# Mutations in a minibinder against a bacterial VWFA domain-containing protein

A surface crowded with lysines is difficult to grip, because their side chains are flexible and their charged tips are well solvated by water. The site on this target, a bacterial VWFA domain-containing protein, posed that problem, with lysine-rich helices beside a loop of mixed charge.

Target sequence: MNNNLTEIIFLLDRSGSMAGLENDTIGGFNGFVKKQAELGPAKVTTVLFDDRCEILHNGIRAETASLSSKEYFTRGNTALLDAVGKTIKDVKKRIKSSEADRPDKVIFVITTDGLENASREYTYQDIKDKIEKQTKKHGWEFIFMGANIDVAKESANLGIKADMSFCYEASVAGTAAMFSKASGLVGSLREKE

Starting 63-residue binder: QLSEEEKDRIVHQARQERKAQRKALFAARLASGISRAEAEEEDDAQEDADDDFLRALREYLSQ

The two are predicted to dock like this:
Amino acid sequence: MNNNLTEIIFLLDRSGSMAGLENDTIGGFNGFVKKQAELGPAKVTTVLFDDRCEILHNGIRAETASLSSKEYFTRGNTALLDAVGKTIKDVKKRIKSSEADRPDKVIFVITTDGLENASREYTYQDIKDKIEKQTKKHGWEFIFMGANIDVAKESANLGIKADMSFCYEASVAGTAAMFSKASGLVGSLREKE
Amino acid sequence: QLSEEEKDRIVHQARQERKAQRKALFAARLASGISRAEAEEEDDAQEDADDDFLRALREYLSQ
């Protein structure tokens, strides 16, 4: 009787282009996390990114994770590659050091409403190499949700599978649909053997 | 006083050099007869160390 512990790493775009969607993002994220907590044991790592990335939640229990307007406010540009690269590195390091509480599944949900334009440390090829390695060697899953971009091209450049990459509309309804879609996909991945 | 663009260039070049060194070492380790699993673990550790070095390099260039 093993717990099937899942860690969900959610990268949330908070760049200036997200202005006007803050409440919908907050509500959608909180609904997502609540639903994941109801499905079974889960940890959440939440990363907010603009020109920099900031870890809001670092492998905490899903039932204790929430987002509010105190943490989520829009600013700056989109350093997508740096956010992904640093997050992969930090999650790998934490999991290695936490032998007793290692997740059986690691699932990344990466969301953005614009193209990469501010990274200084990682290139597309660096990120593609890291994602493909984590997918092949460790079975990590990567979901990409993009608005206002060529999602097929961007996900290919990131090394994310086309069938794990989805468009959404940067609108109230589109944001709600995105979190609903992410919840369904993550739920399905959590049920796989 | 280096501009952000100059710092970006230096760090990017160092990252490419370190990546090339890791690829060469990985191939040499496989040729020496160690298992692919062991070579991958060594490469993983070196990649993490290179990322730490590159972060420190950028901090140094910003003093």

All structures and binding outcomes described here were computed rather than measured.

## Round 1: D44->L and R58->G

By the model's reckoning, the variant with D44->L and R58->G in helix 2 bound more weakly than the starting design. Neither design had a reliable pose, so contacts could not explain the result.

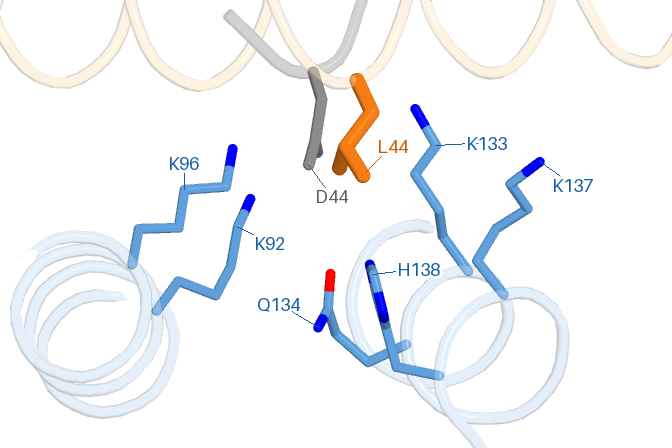
D44->L is shown with target K92, K96, K133 and H138, with the old side chain gray, the new one orange and target residues blue. Each close-up shows one of several predicted models, with close polar atoms joined by dashes; a bond that most other predictions lack is treated as absent in the text.

## Round 2: E4->Y and D44->Q

Under E4->Y in helix 1 and D44->Q in helix 2, predicted affinity went down. Losing negative charge may have weakened attraction to the lysines, but the binder's placement remained uncertain.

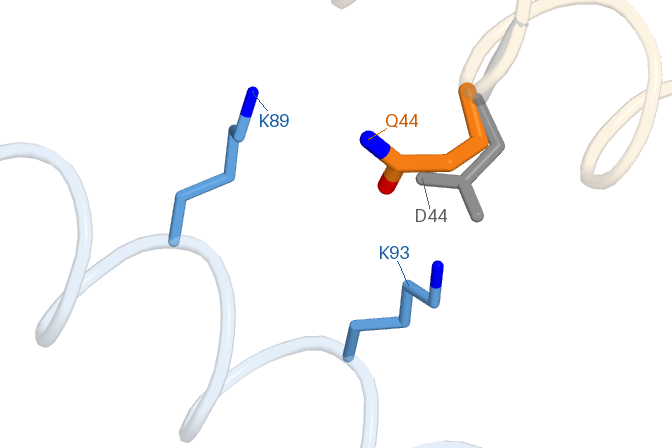
D44->Q is shown with target K89 and K93, with the old binder laid onto the new pose.

## Round 3: E4->D and D8->G

Carrying E4->D and D8->G, the binder was expected to attach about as firmly as before. These mutations shortened one acidic side chain of helix 1 and removed another, without yielding a settled pose.

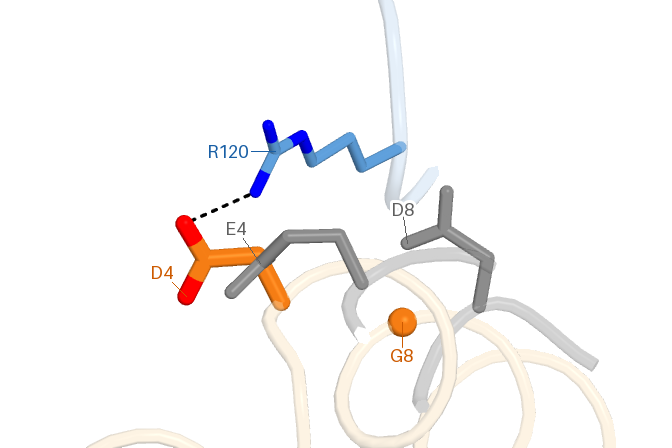
E4->D and D8->G are shown with target R120.

## Round 4: E4->N, R15->V and K19->E

Computed affinity after E4->N, R15->V and K19->E, all in helix 1, stood below that of the starting design. No dependable contacts were available to explain why. The starting sequence remained the best design so far.

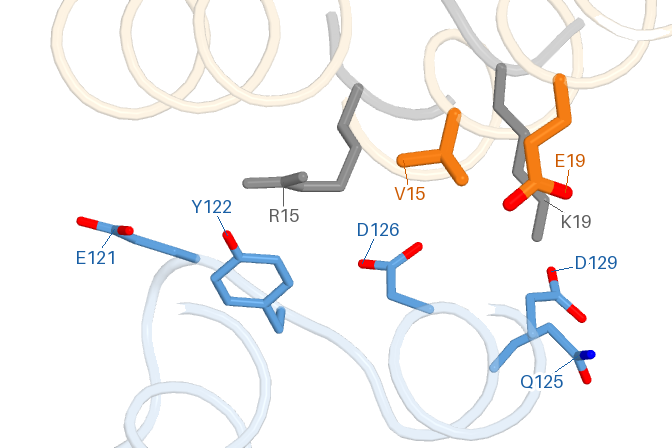
R15->V and K19->E are shown with target E121, Y122, D126 and D129.

## Round 5: A45->E, D48->L and R55->S

Relative to the starting design, A45->E, D48->L and R55->S in helix 2 seemed to favor complex formation in the model, and all were carried forward.

The binder now adopted a defined pose. Its E45 formed a salt bridge with target K96, L48 lay against target K89, K92 and K93, and S55 grazed target K89 and E121. Lysine has a hydrocarbon stem beneath its charge, so leucine against the stems and glutamate at a tip plausibly suited this patch. No single mutation could be credited.

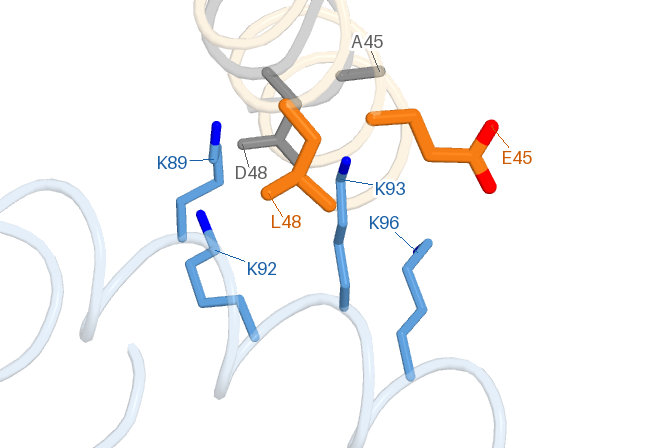
D48->L and A45->E are shown with target K89, K92, K93 and K96.

## Round 6: L48->Y

With L48->Y introduced in helix 2, modelled affinity fell, so leucine stayed. Tyrosine still rested on target K89 and K93 but lost K92, and the salt bridge from binder D52 to target K93 disappeared. The larger, rigid ring probably fitted less well among the lysines.

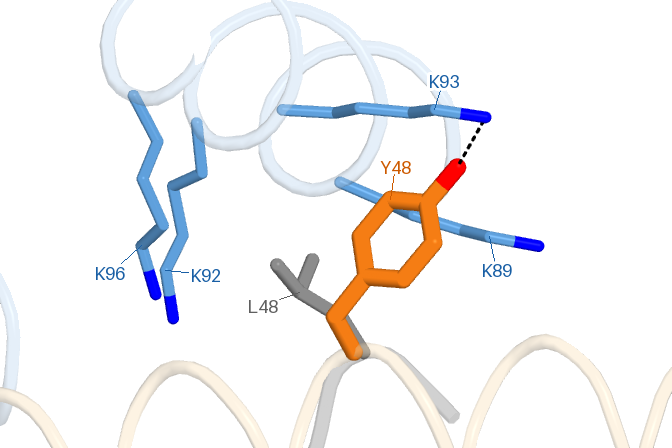
L48->Y is shown with target K89, K92, K93 and K96.

## Round 7: R15->A

The model judged the R15->A variant a weaker binder than the best design so far. From helix 1, arginine had hydrogen-bonded to the backbone of target E121, packed against Y122 and formed a salt bridge with D126. Alanine made no lasting contact, and binder H12 and Q16 lost contacts with target T123 and D126, respectively. These interactions apparently outweighed any repulsion from nearby target K130, and arginine was retained.

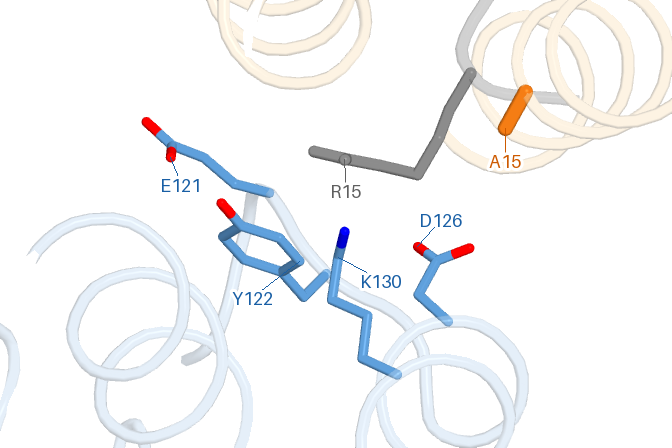
R15->A is shown with target E121, Y122, D126 and K130.

## Round 8: E4->R and D43->E

Under E4->R and D43->E, predicted affinity held roughly steady, and neither was adopted. In helix 2, E43 preserved the salt bridge with target K133. In helix 1, R4 lay against the like-charged target R120, where glutamate had formed a salt bridge, suggesting that this pairing contributed little.

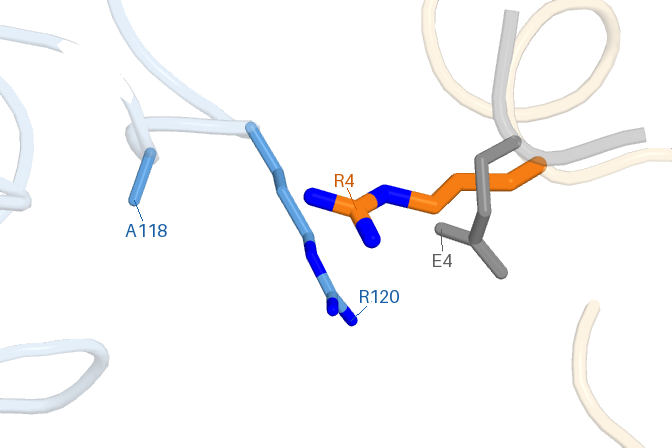
E4->R is shown with target A118 and R120.

## Round 9: D43->N and D51->P

Carrying D43->N and D51->P, the binder was expected to attach far less firmly, and the pair was discarded. Binder D43 and D51 had formed salt bridges with target K133 and K130, respectively, and D51 had also leaned on target K89. The variant could not be placed reliably. Lost charge, distortion of helix 2 by proline, or both could have been responsible.

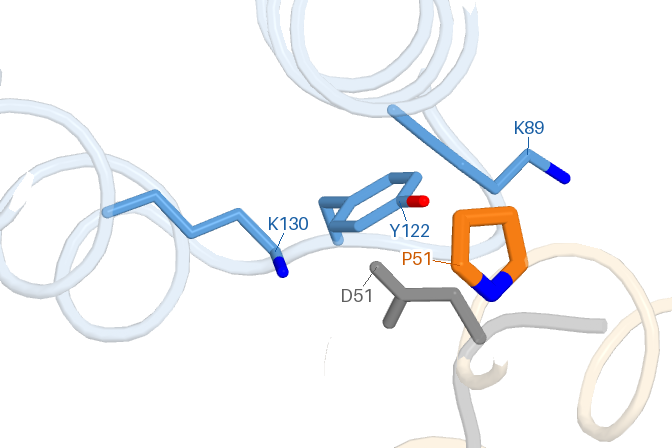
D51->P is shown with target K89, Y122 and K130, with the variant laid onto the earlier design's pose.

## Round 10: E4->L

Computed affinity after E4->L stood about level with that of the best design so far, which kept E4. Leucine replaced the salt bridge to target R120 with packing against the same residue, again suggesting that this end of helix 1 needed no particular charge.

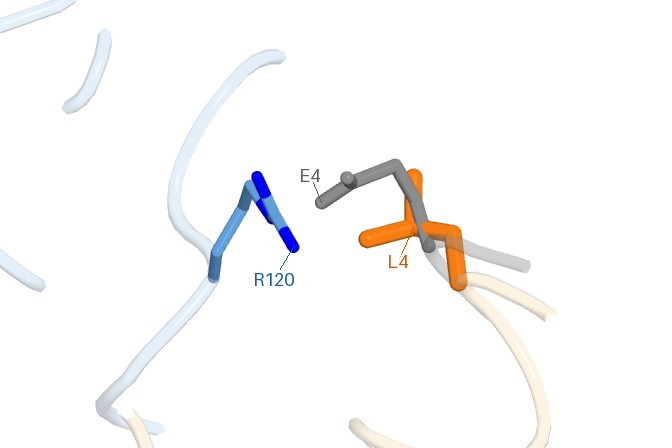
E4->L is shown with target R120.

## Round 11: D43->E and E47->Q

Relative to the best design so far, D43->E and E47->Q in helix 2 seemed to strongly disfavor complex formation in the model, and both were dropped. Binder D43 had paired with target K133, and E47 with target K92, K130 and K133, whereas the variant had no settled pose. Since D43->E was tolerated in round 8, neutralizing E47 within this lysine cluster was the likelier cause, although it was not tested alone.

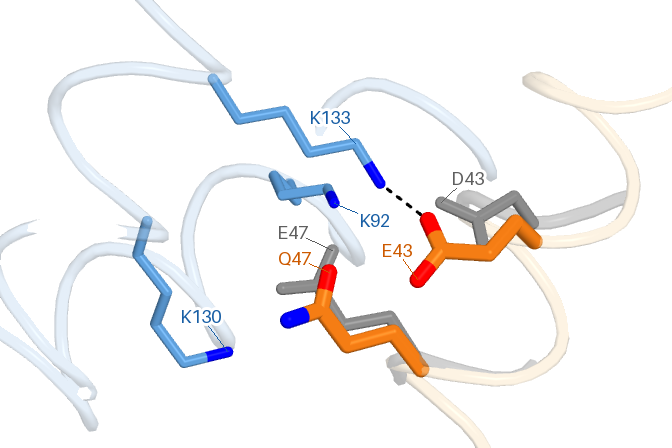
E47->Q and D43->E are shown with target K92, K130 and K133.

## Round 12: D8->T

With D8->T introduced in helix 1, predicted affinity rose sharply, and the variant became the best design so far.

Aspartate had formed a salt bridge with target R120, whereas threonine hydrogen-bonded to its backbone. New hydrogen bonds also joined binder H12 to target T123, binder S55 to target K89, and binder S62 to target R120, although binder R15 lost its bond to the target E121 backbone. Holding the backbone instead of a mobile side chain may have seated both helices better against the loop.

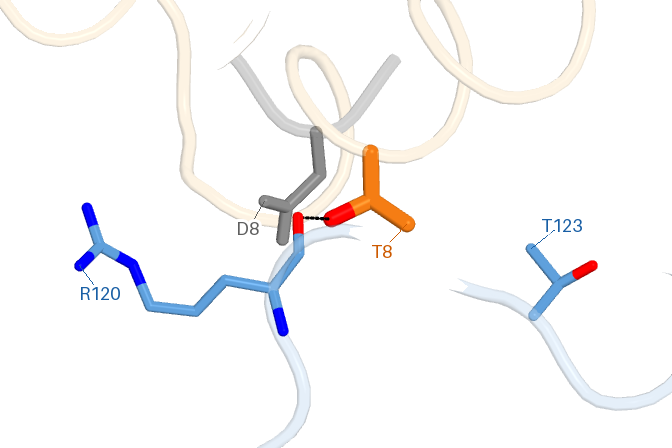
D8->T is shown with target R120 and T123.

## Round 13: V11->A, H12->F and D43->Y

By the model's reckoning, the variant with V11->A, H12->F and D43->Y was a much weaker binder, and it was set aside.

In helix 1, A11 lost a marginal contact with target E121, while F12 lay against target R120, E121 and T123 without histidine's hydrogen bonds to T123 and D126. In helix 2, Y43 only brushed target K133, formerly a salt-bridge partner. Binder T8 and S62 lost their hydrogen bonds to target R120, while binder R15 and R58 gained contacts with target E121. The gains apparently did not offset the lost polar interactions.

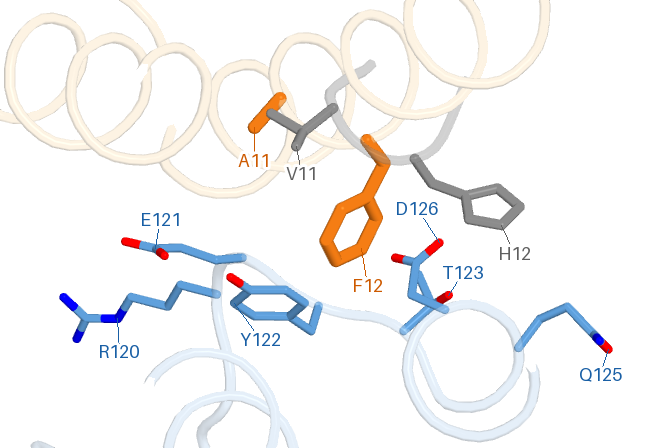
H12->F and V11->A are shown with target R120, E121, T123 and D126.

## Round 14: R15->M, D51->P and D52->E

Under R15->M, D51->P and D52->E, modelled affinity went down steeply, and none was kept. Binder R15 had formed a salt bridge with target D126, D51 with target K130, and D52 with target K89 and K93. The variant lacked a trustworthy pose. Glutamate conserved its charge, but methionine and proline did not, and proline may also have disrupted helix 2.

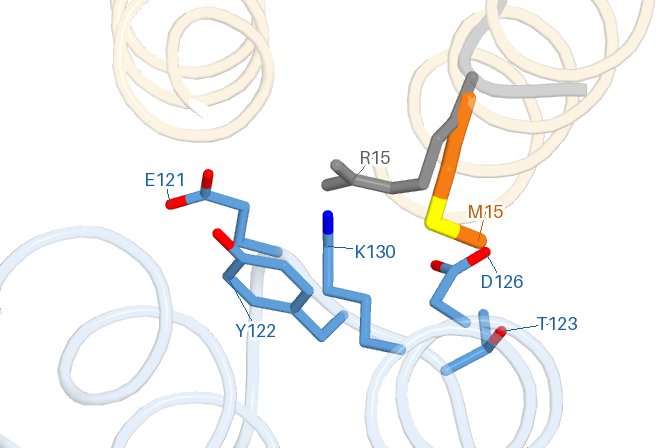
R15->M is shown with target E121, Y122, D126 and K130, with the variant laid onto the earlier design's pose.

## Round 15: R9->Q and E42->A

Carrying R9->Q in helix 1 and E42->A in helix 2, the binder was expected to attach more firmly, and both were carried forward. Neither position touched the target consistently before or after, so contacts did not explain the gain. An indirect effect, such as alanine stabilizing its helix, was possible.

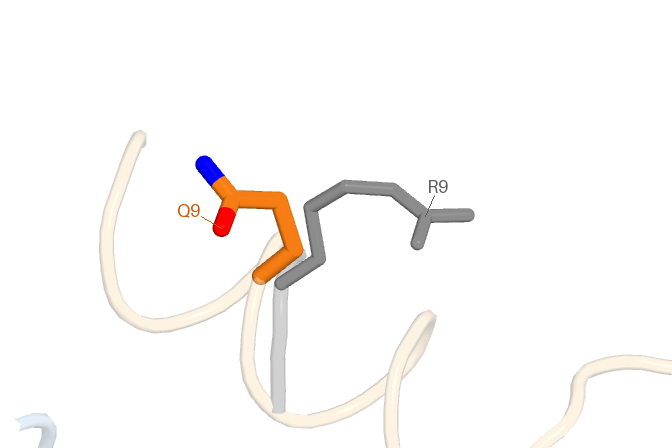
R9->Q is shown with no target residue close enough to be drawn.

## Round 16: E47->P, L48->R and D51->N

Predicted affinity after E47->P, L48->R and D51->N stood far below that of the best design so far, and the variant was rejected. Binder E47 and D51 had formed salt bridges with target lysines, and L48 had nestled against target K89, K92, K93 and K96. No reliable pose remained, plausibly because the mutations together removed acids, set a positive charge among lysines and put proline into helix 2.

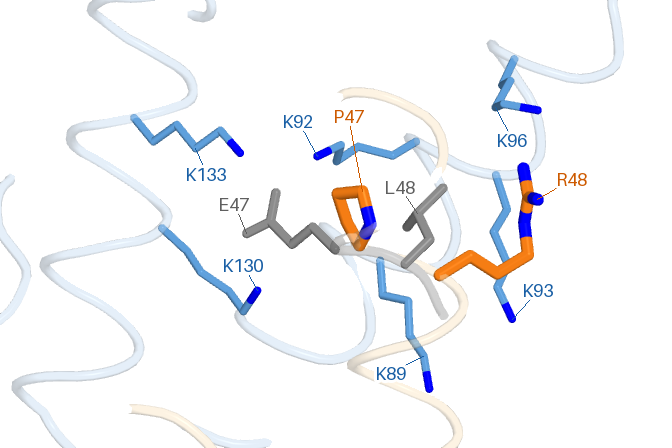
L48->R and E47->P are shown with target K89, K92, K93, K96, K130 and K133, with the variant laid onto the earlier design's pose.

## The final design

The best design overall came from round 15 and carried D8->T, R9->Q, E42->A, A45->E, D48->L and R55->S. It was predicted to bind far better than the start, with a confidently modelled interface.

Final sequence: QLSEEEKTQIVHQARQERKAQRKALFAARLASGISRAEAEEADDEQELADDDFLSALREYLSQ

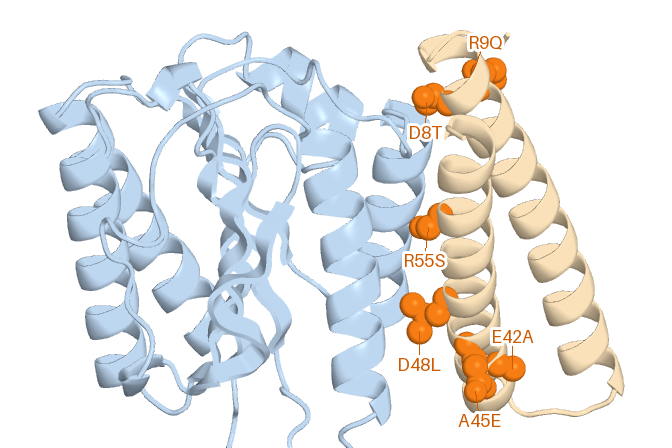
The final complex is shown with the target pale blue, the binder pale orange and side chains that differ from the start as orange spheres.

## What this target wants from a binder

Against the target's lysines, the predictions favored an intact helix 2 with acids at binder positions 43, 44, 45, 47, 51 and 52, surrounding a leucine at 48 that packed on the lysine stems. Support for the individual acids came only from contacts and combined mutations, and was clearest for E47.

Against the target loop and nearby D126, the predictions favored threonine at binder position 8 for a backbone hydrogen bond and arginine at 15 for reach and charge. Binder H12, S55 and S62 supplied further hydrogen bonds, while position 4 tolerated varied chemistry.

The predictions disfavored tyrosine at 48 and alanine at 15, along with combinations that stripped interface acids from helix 2, introduced proline there, or replaced polar contacts with aromatic rings.